Scientist: The starting design is an antibody Fv against a bacterial YCII-related domain-containing protein.

Target: MRKLKLIWDFHGPDALKIAEHHEIHLKEYIKLEDLNINLTGCEVLSNNHSIAFLVVDEDQMKPIRDALKPHRGQIYSIA

Starting design: VH: QITLKESGPTLVKPTQTLTLTCTFSGFSLSTEDLEVSWIRQPPGKALEWLALIRDNNKKFNNPSLKSRLTVTKDTSKNQVVLTMTNMDPVDTATYYCARIQWIFTLDYWGQGTLVTVSS VL: DIQMTQSPSSLSTSVGDRVTITCRASQGISDWLAWYQQKPGKAPKLLIYEASTLQSGVASRFSGSGSGTDFTFTISSLQPEDVATYFCQQSYSHSMTFGQGTKLEIK

In silico complex, binder last:
Amino acid sequence: MRKLKLIWDFHGPDALKIAEHHEIHLKEYIKLEDLNINLTGCEVLSNNHSIAFLVVDEDQMKPIRDALKPHRGQIYSIA
Amino acid sequence: QITLKESGPTLVKPTQTLTLTCTFSGFSLSTEDLEVSWIRQPPGKALEWLALIRDNNKKFNNPSLKSRLTVTKDTSKNQVVLTMTNMDPVDTATYYCARIQWIFTLDYWGQGTLVTVSS
Amino acid sequence: DIQMTQSPSSLSTSVGDRVTITCRASQGISDWLAWYQQKPGKAPKLLIYEASTLQSGVASRFSGSGSGTDFTFTISSLQPEDVATYFCQQSYSHSMTFGQGTKLEIK
Repeated sequence: MRKLKLIWDFHGPDALKIAEHHEIHLKEYIKLEDLNINLTGCEVLSNNHSIAFLVVDEDQMKPIRDALKPHRGQIYSIA
Repeated sequence: QITLKESGPTLVKPTQTLTLTCTFSGFSLSTEDLEVSWIRQPPGKALEWLALIRDNNKKFNNPSLKSRLTVTKDTSKNQVVLTMTNMDPVDTATYYCARIQWIFTLDYWGQGTLVTVSS
Repeated sequence: DIQMTQSPSSLSTSVGDRVTITCRASQGISDWLAWYQQKPGKAPKLLIYEASTLQSGVASRFSGSGSGTDFTFTISSLQPEDVATYFCQQSYSHSMTFGQGTKLEIK
């Protein structure tokens, strides 16, 4: 089954802090909805651009996307 | 607002190499997480996918054109570059770059650039 | 490769009419299908993704449905500005493929 990376983009000098705060919200949602999801994170893409992300199974994606409204999605591949 | 713009030569002779540049504006992209696709459309014909570059720099080329295509990113210039070798008159088309947002869905397209290949 | 077959190839109808365009995939693609509008001399514009989800800023008269291999695009009440060519595209794989297009005209 394919996995999808749901991504939130944040810009500006506080981008990483905002992304970290958003990841906390993602973890809270996972607990509240009793979801079996264990892959969230943050990444610094550039000096003024950071992301938060959540990895979901393809068949779970739509209700989670509609609730959390990520900015973009990608096929997640394990390196 | 995000915009994309294709630039490069509009006339190319057969056998020459085409280089097209897609320039992004409208948000500060570190282009490393951005996915971009190149598509062409011969006059009056269907769209054809050429190549794409993923956020992790993984690249995919249309198998029918595989050895002719190279796609790269230049993150310092907010650019994605397509190189296509050995151009032929059948390659005459409007060339587009587009952003991949949702699993190969193309939400923002450049205006396109017509490339004519003739002697 | 996943072949996309669009029907009809052209359509001429009146302002206010309901328009229906179909798209068939050569294999199952779940609902990973997009619809684009392309006006003469312009780039395609995304209207619908994931078979039925309306892109932001797109008029509500546009809709889509289907899953698996059979998909339908509908304009509930044709407007003069909807004269264009419409394409379906499978967004299931990186080797994306497009339907041949449906040219829509006003009688």

How does it sit?

Colleague: The structures and every shift in binding come from computation, not measurement. HC and LC mark the binder's heavy and light chains, each numbered sequentially. HC W102 and I103, in CDR-H3, lie against a patch that includes target L4, L6 and G73. CDR-H1 and CDR-H2 reach target R72 and Q74, while the LC loops meet target R2 and the helix bearing E58, M61, K62 and R65.

Scientist: What does the first round, HC R54I in CDR-H2, do?

Colleague: It ranks higher and becomes the incumbent. Arginine hydrogen-bonds to the backbone of target I75, whereas isoleucine rests against target Q74. The pose also shifts: HC E35 gains a salt bridge to target R72, and HC Q101 lets go of target H71 through G73. The benefit may come from that rearrangement as much as from isoleucine itself.

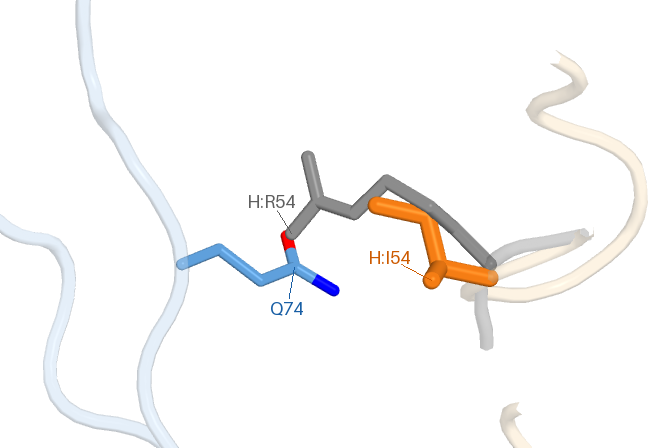
HC R54I beside target Q74, with the old binder overlaid on the new pose, the old side chain gray, the new orange and the target blue. Dashes in these pictures mark polar contacts in a single prediction; the discussion ignores those that don't recur across predictions.

Scientist: And HC E32L, in CDR-H1?

Colleague: The replacement is predicted to be tolerated, ranking about level, so the incumbent stays. Glutamate hydrogen-bonds to target S46 and H49, while leucine only grazes target H11. A new backbone hydrogen bond between HC I103 and target G73 may offset the loss.

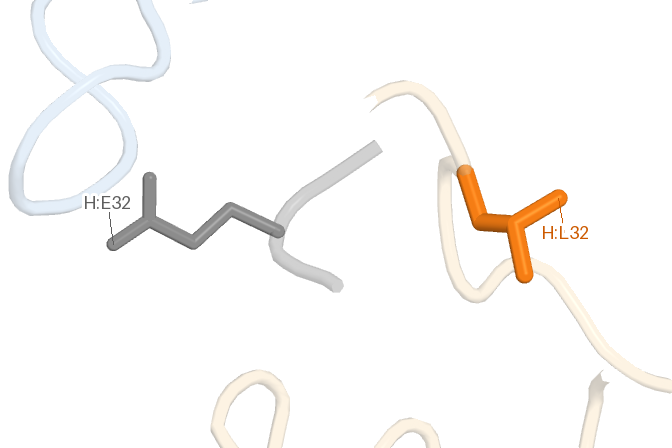
HC E32L, with the old binder overlaid on the new pose and no target residue near enough to draw.

Scientist: What about HC S30Q + HC N56F + LC E50Y?

Colleague: Predicted binding is far weaker. In CDR-H1, glutamine makes fuller contact with target H11 than serine does. In CDR-H2, phenylalanine gives up asparagine's hydrogen bond to the target L45 backbone and finds no lasting partner. In CDR-L2, tyrosine lies against target M61 and K62 but forfeits glutamate's salt bridges to K62 and R65. Losing that charge pairing is a plausible cost, though this round cannot separate the replacements.

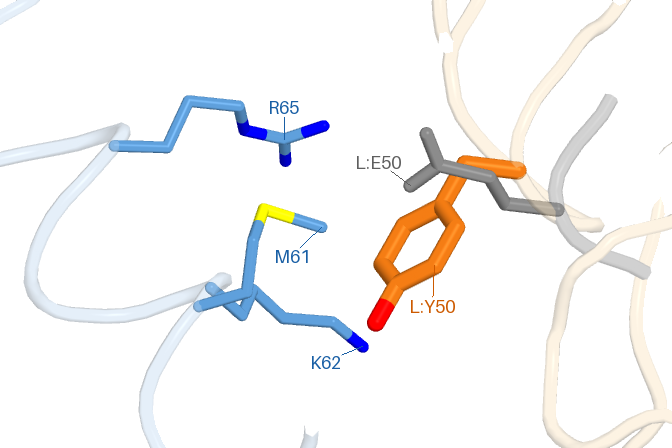
LC E50Y with target M61, K62 and R65.

Scientist: How does HC K58R, in CDR-H2, fare?

Colleague: It scores below the incumbent. Lysine has no stable contact, and arginine reaches the backbone of target I75 with a hydrogen bond. However, HC I54 leaves target Q74, HC E32 stops packing against target H49, and HC N56 loses its bond to target L45. The new bond seems not to repay those losses.

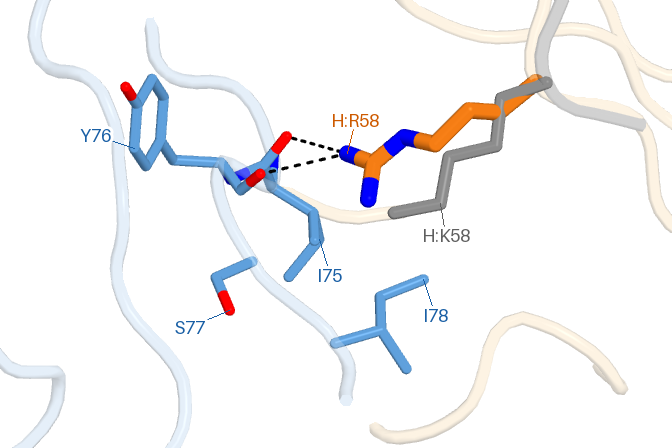
HC K58R with target I75, Y76, S77 and I78, the old binder overlaid on the new pose.

Scientist: And LC S30Y, in CDR-L1?

Colleague: That ranks lower. Serine just brushes target E58, and tyrosine lays more surface against it. The contacts do not explain the decline.

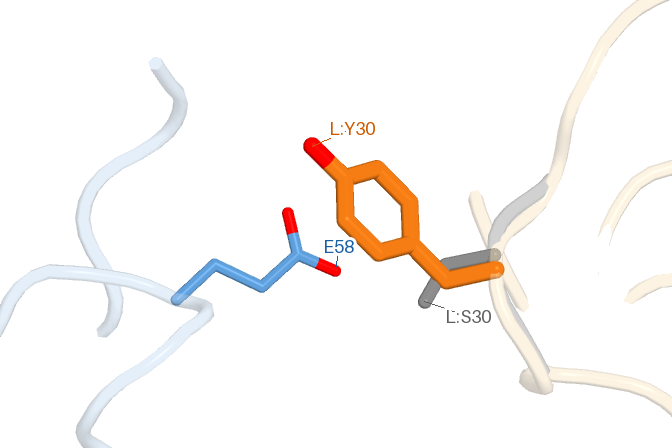
LC S30Y beside target E58.

Scientist: What happens with HC W102V, in CDR-H3?

Colleague: It is predicted to impair binding. Tryptophan spans target L6, R65, P70, R72 and G73, and valine retains only R72 and G73. A small branched side chain probably cannot bridge from the target's strands to its helix as the broad indole ring does.

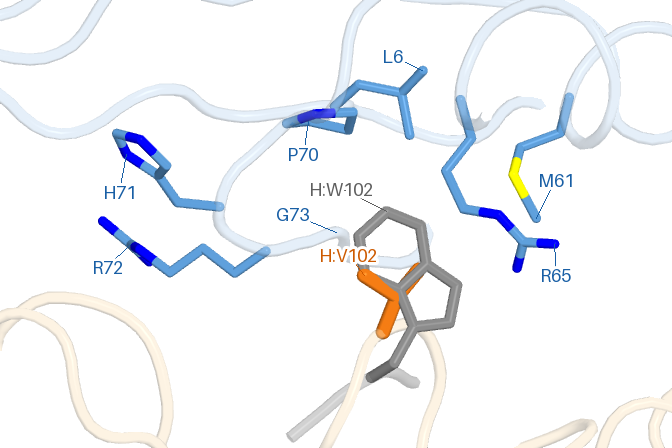
HC W102V among target L6, M61, R65 and P70 through G73.

Scientist: How about LC W32F, in CDR-L1?

Colleague: It scores far below the incumbent. Tryptophan hydrogen-bonds to target E58 and rests on both E58 and M61. Phenylalanine still touches E58, but it lacks the ring NH for that bond and no longer reaches M61. HC I54 and N56 lose contacts too. Being aromatic is apparently not enough here.

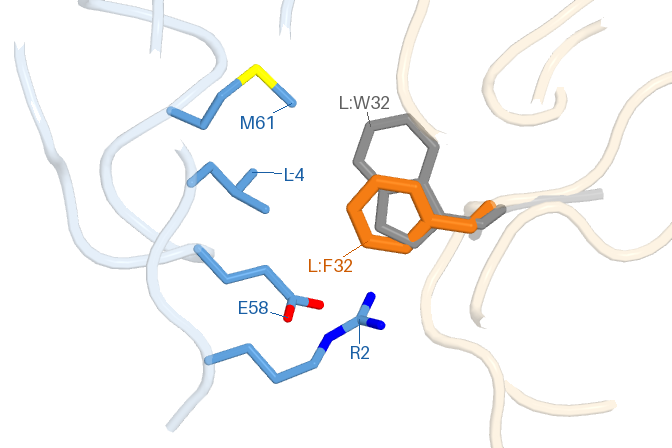
LC W32F with target R2, L4, E58 and M61.

Scientist: What comes of HC I54R + HC K58R + HC F104N?

Colleague: Predicted binding is stronger, and this becomes the incumbent. HC R54 regains its bond to the target I75 backbone while lying against Q74, and HC R58 now meets target A79. In CDR-H3, asparagine only skims target I75, where phenylalanine packs closely. Elsewhere, HC D55 settles against target L45 and R72, and HC D33 against target H49, while HC E35 loses its salt bridge and HC N56 its hold on target L45.

Each arginine is the poorer choice in its earlier single comparison, so context appears to matter. HC F104N is not tested alone and cannot take the credit.

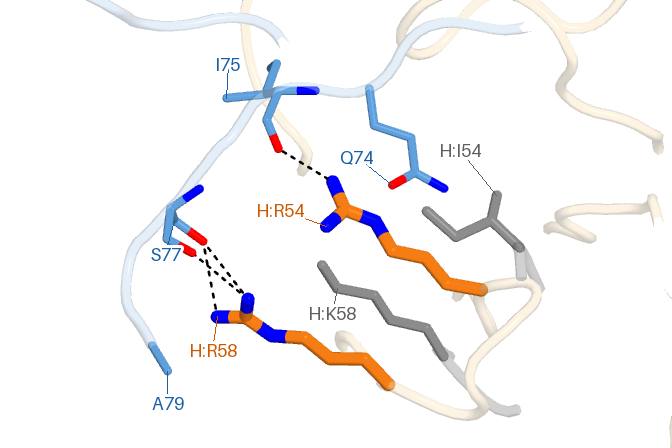
HC I54R + HC K58R with target Q74, I75, S77 and A79.

Scientist: From there, what does HC N56I do in CDR-H2?

Colleague: The design ranks lower. Asparagine now only lightly touches target E43 and L45, and isoleucine has no persistent contact. The cost may be indirect, since CDR-H1 rearranges: HC E32 and D33 lose hydrogen bonds to target S46, H11 and H49, although HC T31 gains packing and HC D33 a salt bridge.

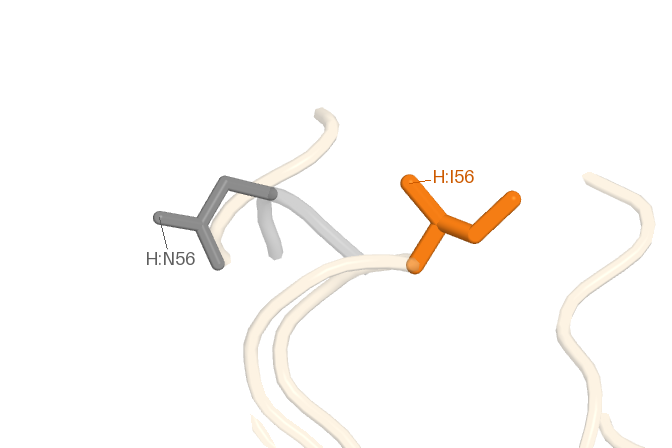
HC N56I, with the old binder overlaid on the new pose and no target residue within drawing range.

Scientist: And HC N56G?

Colleague: Predicted binding is weaker again. Glycine makes no lasting contact, HC D55 stops packing against target R72, and HC E32 again loses its bond to target S46. Both replacements suggest that asparagine helps position its neighbors despite scarcely touching the target.

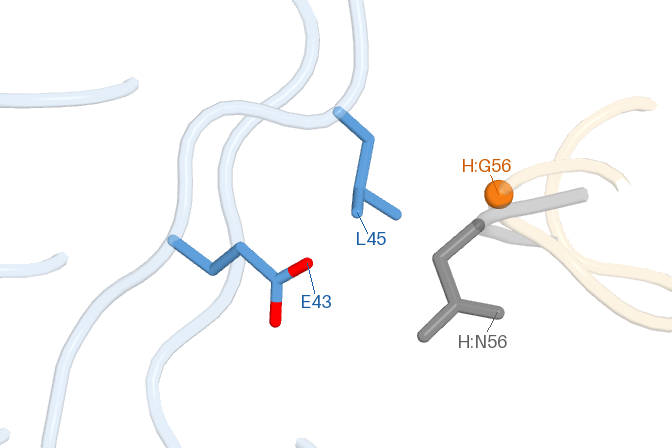
HC N56G with target E43 and L45.

Scientist: What about LC Y92L, in CDR-L3?

Colleague: It is predicted to be very damaging. The backbone hydrogen bond to target R2 survives, but the packing against R2 goes. A flat aromatic ring suits an arginine neighbor, and leucine probably cannot supply an equivalent surface.

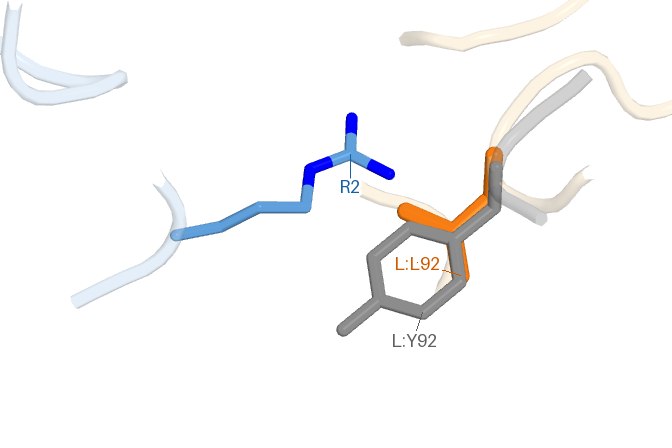
LC Y92L beside target R2.

Scientist: How does HC D55F, in CDR-H2, compare?

Colleague: It ranks far lower. Aspartate forms a salt bridge with target R72 and a hydrogen bond with Q74, despite sitting near the like-charged target D9. Phenylalanine touches target I7, L45, I51, R72 and Q74 but can make neither polar interaction. HC R54 and Q101 also lose their bonds to the target backbone. The wider hydrophobic contact seems a poor trade for that network.

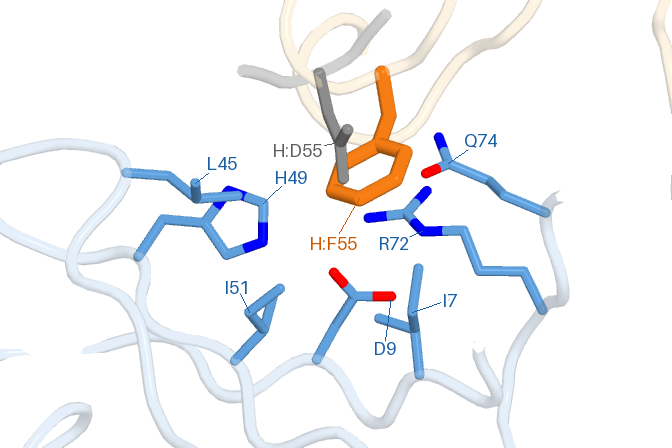
HC D55F among target I7, D9, L45, H49, I51, R72 and Q74.

Scientist: And HC Q101L, in CDR-H3?

Colleague: Predicted binding is much weaker. In this incumbent, glutamine lies along target R72 and pairs its backbone with that of target G73. Leucine keeps neither contact, which suggests that the side chain helps hold the loop's backbone in place.

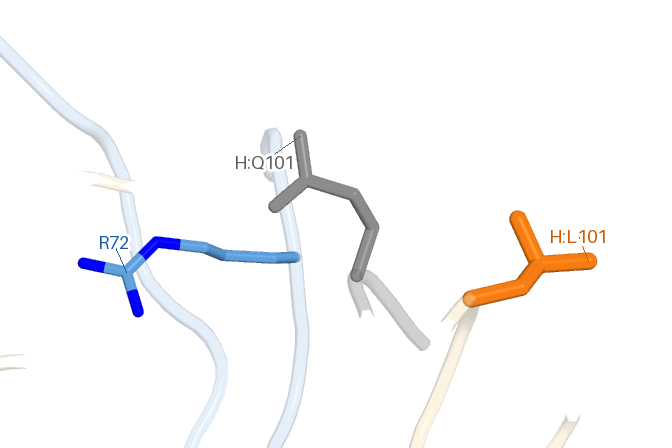
HC Q101L with target R72.

Scientist: What does HC I103L do in the same loop?

Colleague: It is predicted to impair binding severely. Leucine keeps the contacts with target L4, Q74 and I75 and the backbone bond to G73, but no longer packs against G73. HC D33 and R54 lose hydrogen bonds, while HC E35 and LC E50 gain salt bridges. Isoleucine's branching next to the backbone may fit better, though the contacts only partly explain so large a drop.

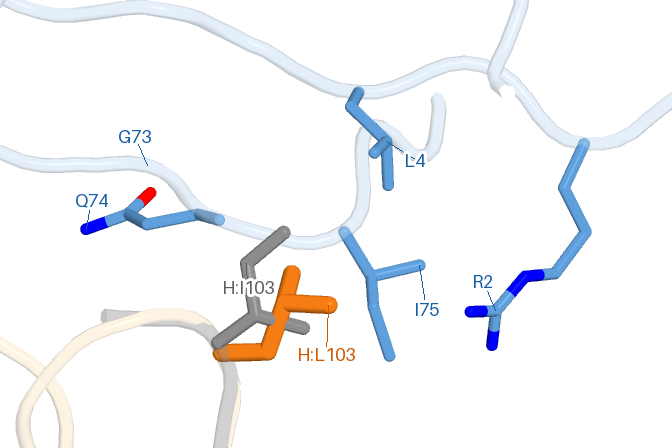
HC I103L with target R2, L4, G73, Q74 and I75.

Scientist: And HC Q101H?

Colleague: That scores far below the incumbent. Histidine hydrogen-bonds to the backbone of target H71 but, like leucine, loses the R72 packing and the G73 backbone bond. Polarity alone seems insufficient, and glutamine's flexible reach may be what this pose needs.

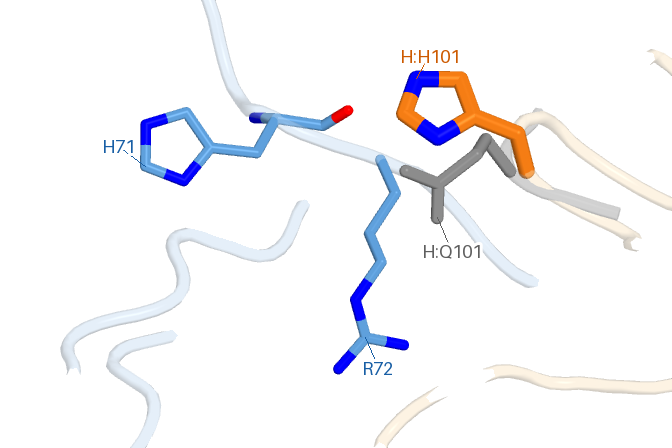
HC Q101H with target H71 and R72.

Scientist: Which design is best overall?

Colleague: The incumbent from round eight, which ranks far higher than the start and has a confidently predicted interface. Because HC position 54 returns to arginine, its net change is HC K58R + HC F104N.

Final design: VH: QITLKESGPTLVKPTQTLTLTCTFSGFSLSTEDLEVSWIRQPPGKALEWLALIRDNNRKFNNPSLKSRLTVTKDTSKNQVVLTMTNMDPVDTATYYCARIQWINTLDYWGQGTLVTVSS VL: DIQMTQSPSSLSTSVGDRVTITCRASQGISDWLAWYQQKPGKAPKLLIYEASTLQSGVASRFSGSGSGTDFTFTISSLQPEDVATYFCQQSYSHSMTFGQGTKLEIK

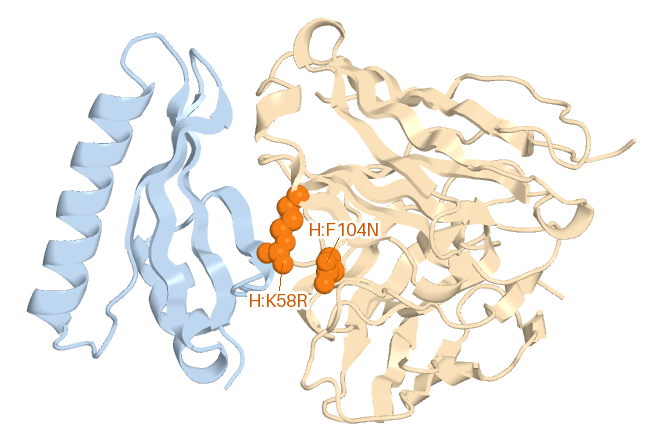
The final complex, with the target pale blue, the binder pale orange and the side chains that differ from the start as orange spheres.

Scientist: So what does this target want from a binder?

Colleague: The predictions favor a CDR-H3 fitted closely to the target strand from R72 to I75, with glutamine at HC 101, a broad tryptophan at HC 102 and isoleucine at HC 103. Beside it, they favor aspartate at HC 55 for target R72 and Q74, and asparagine at HC 56. Arginines at HC 54 and 58 with asparagine at HC 104 are favored as a set.

On the LC, they favor tryptophan at 32 for target E58 and M61, tyrosine at 92 against target R2 and, less certainly, an acidic residue at 50 facing target R65. They argue against trading the central polar contacts for hydrophobic bulk, shrinking the tryptophans, or assuming that similar side chains are interchangeable.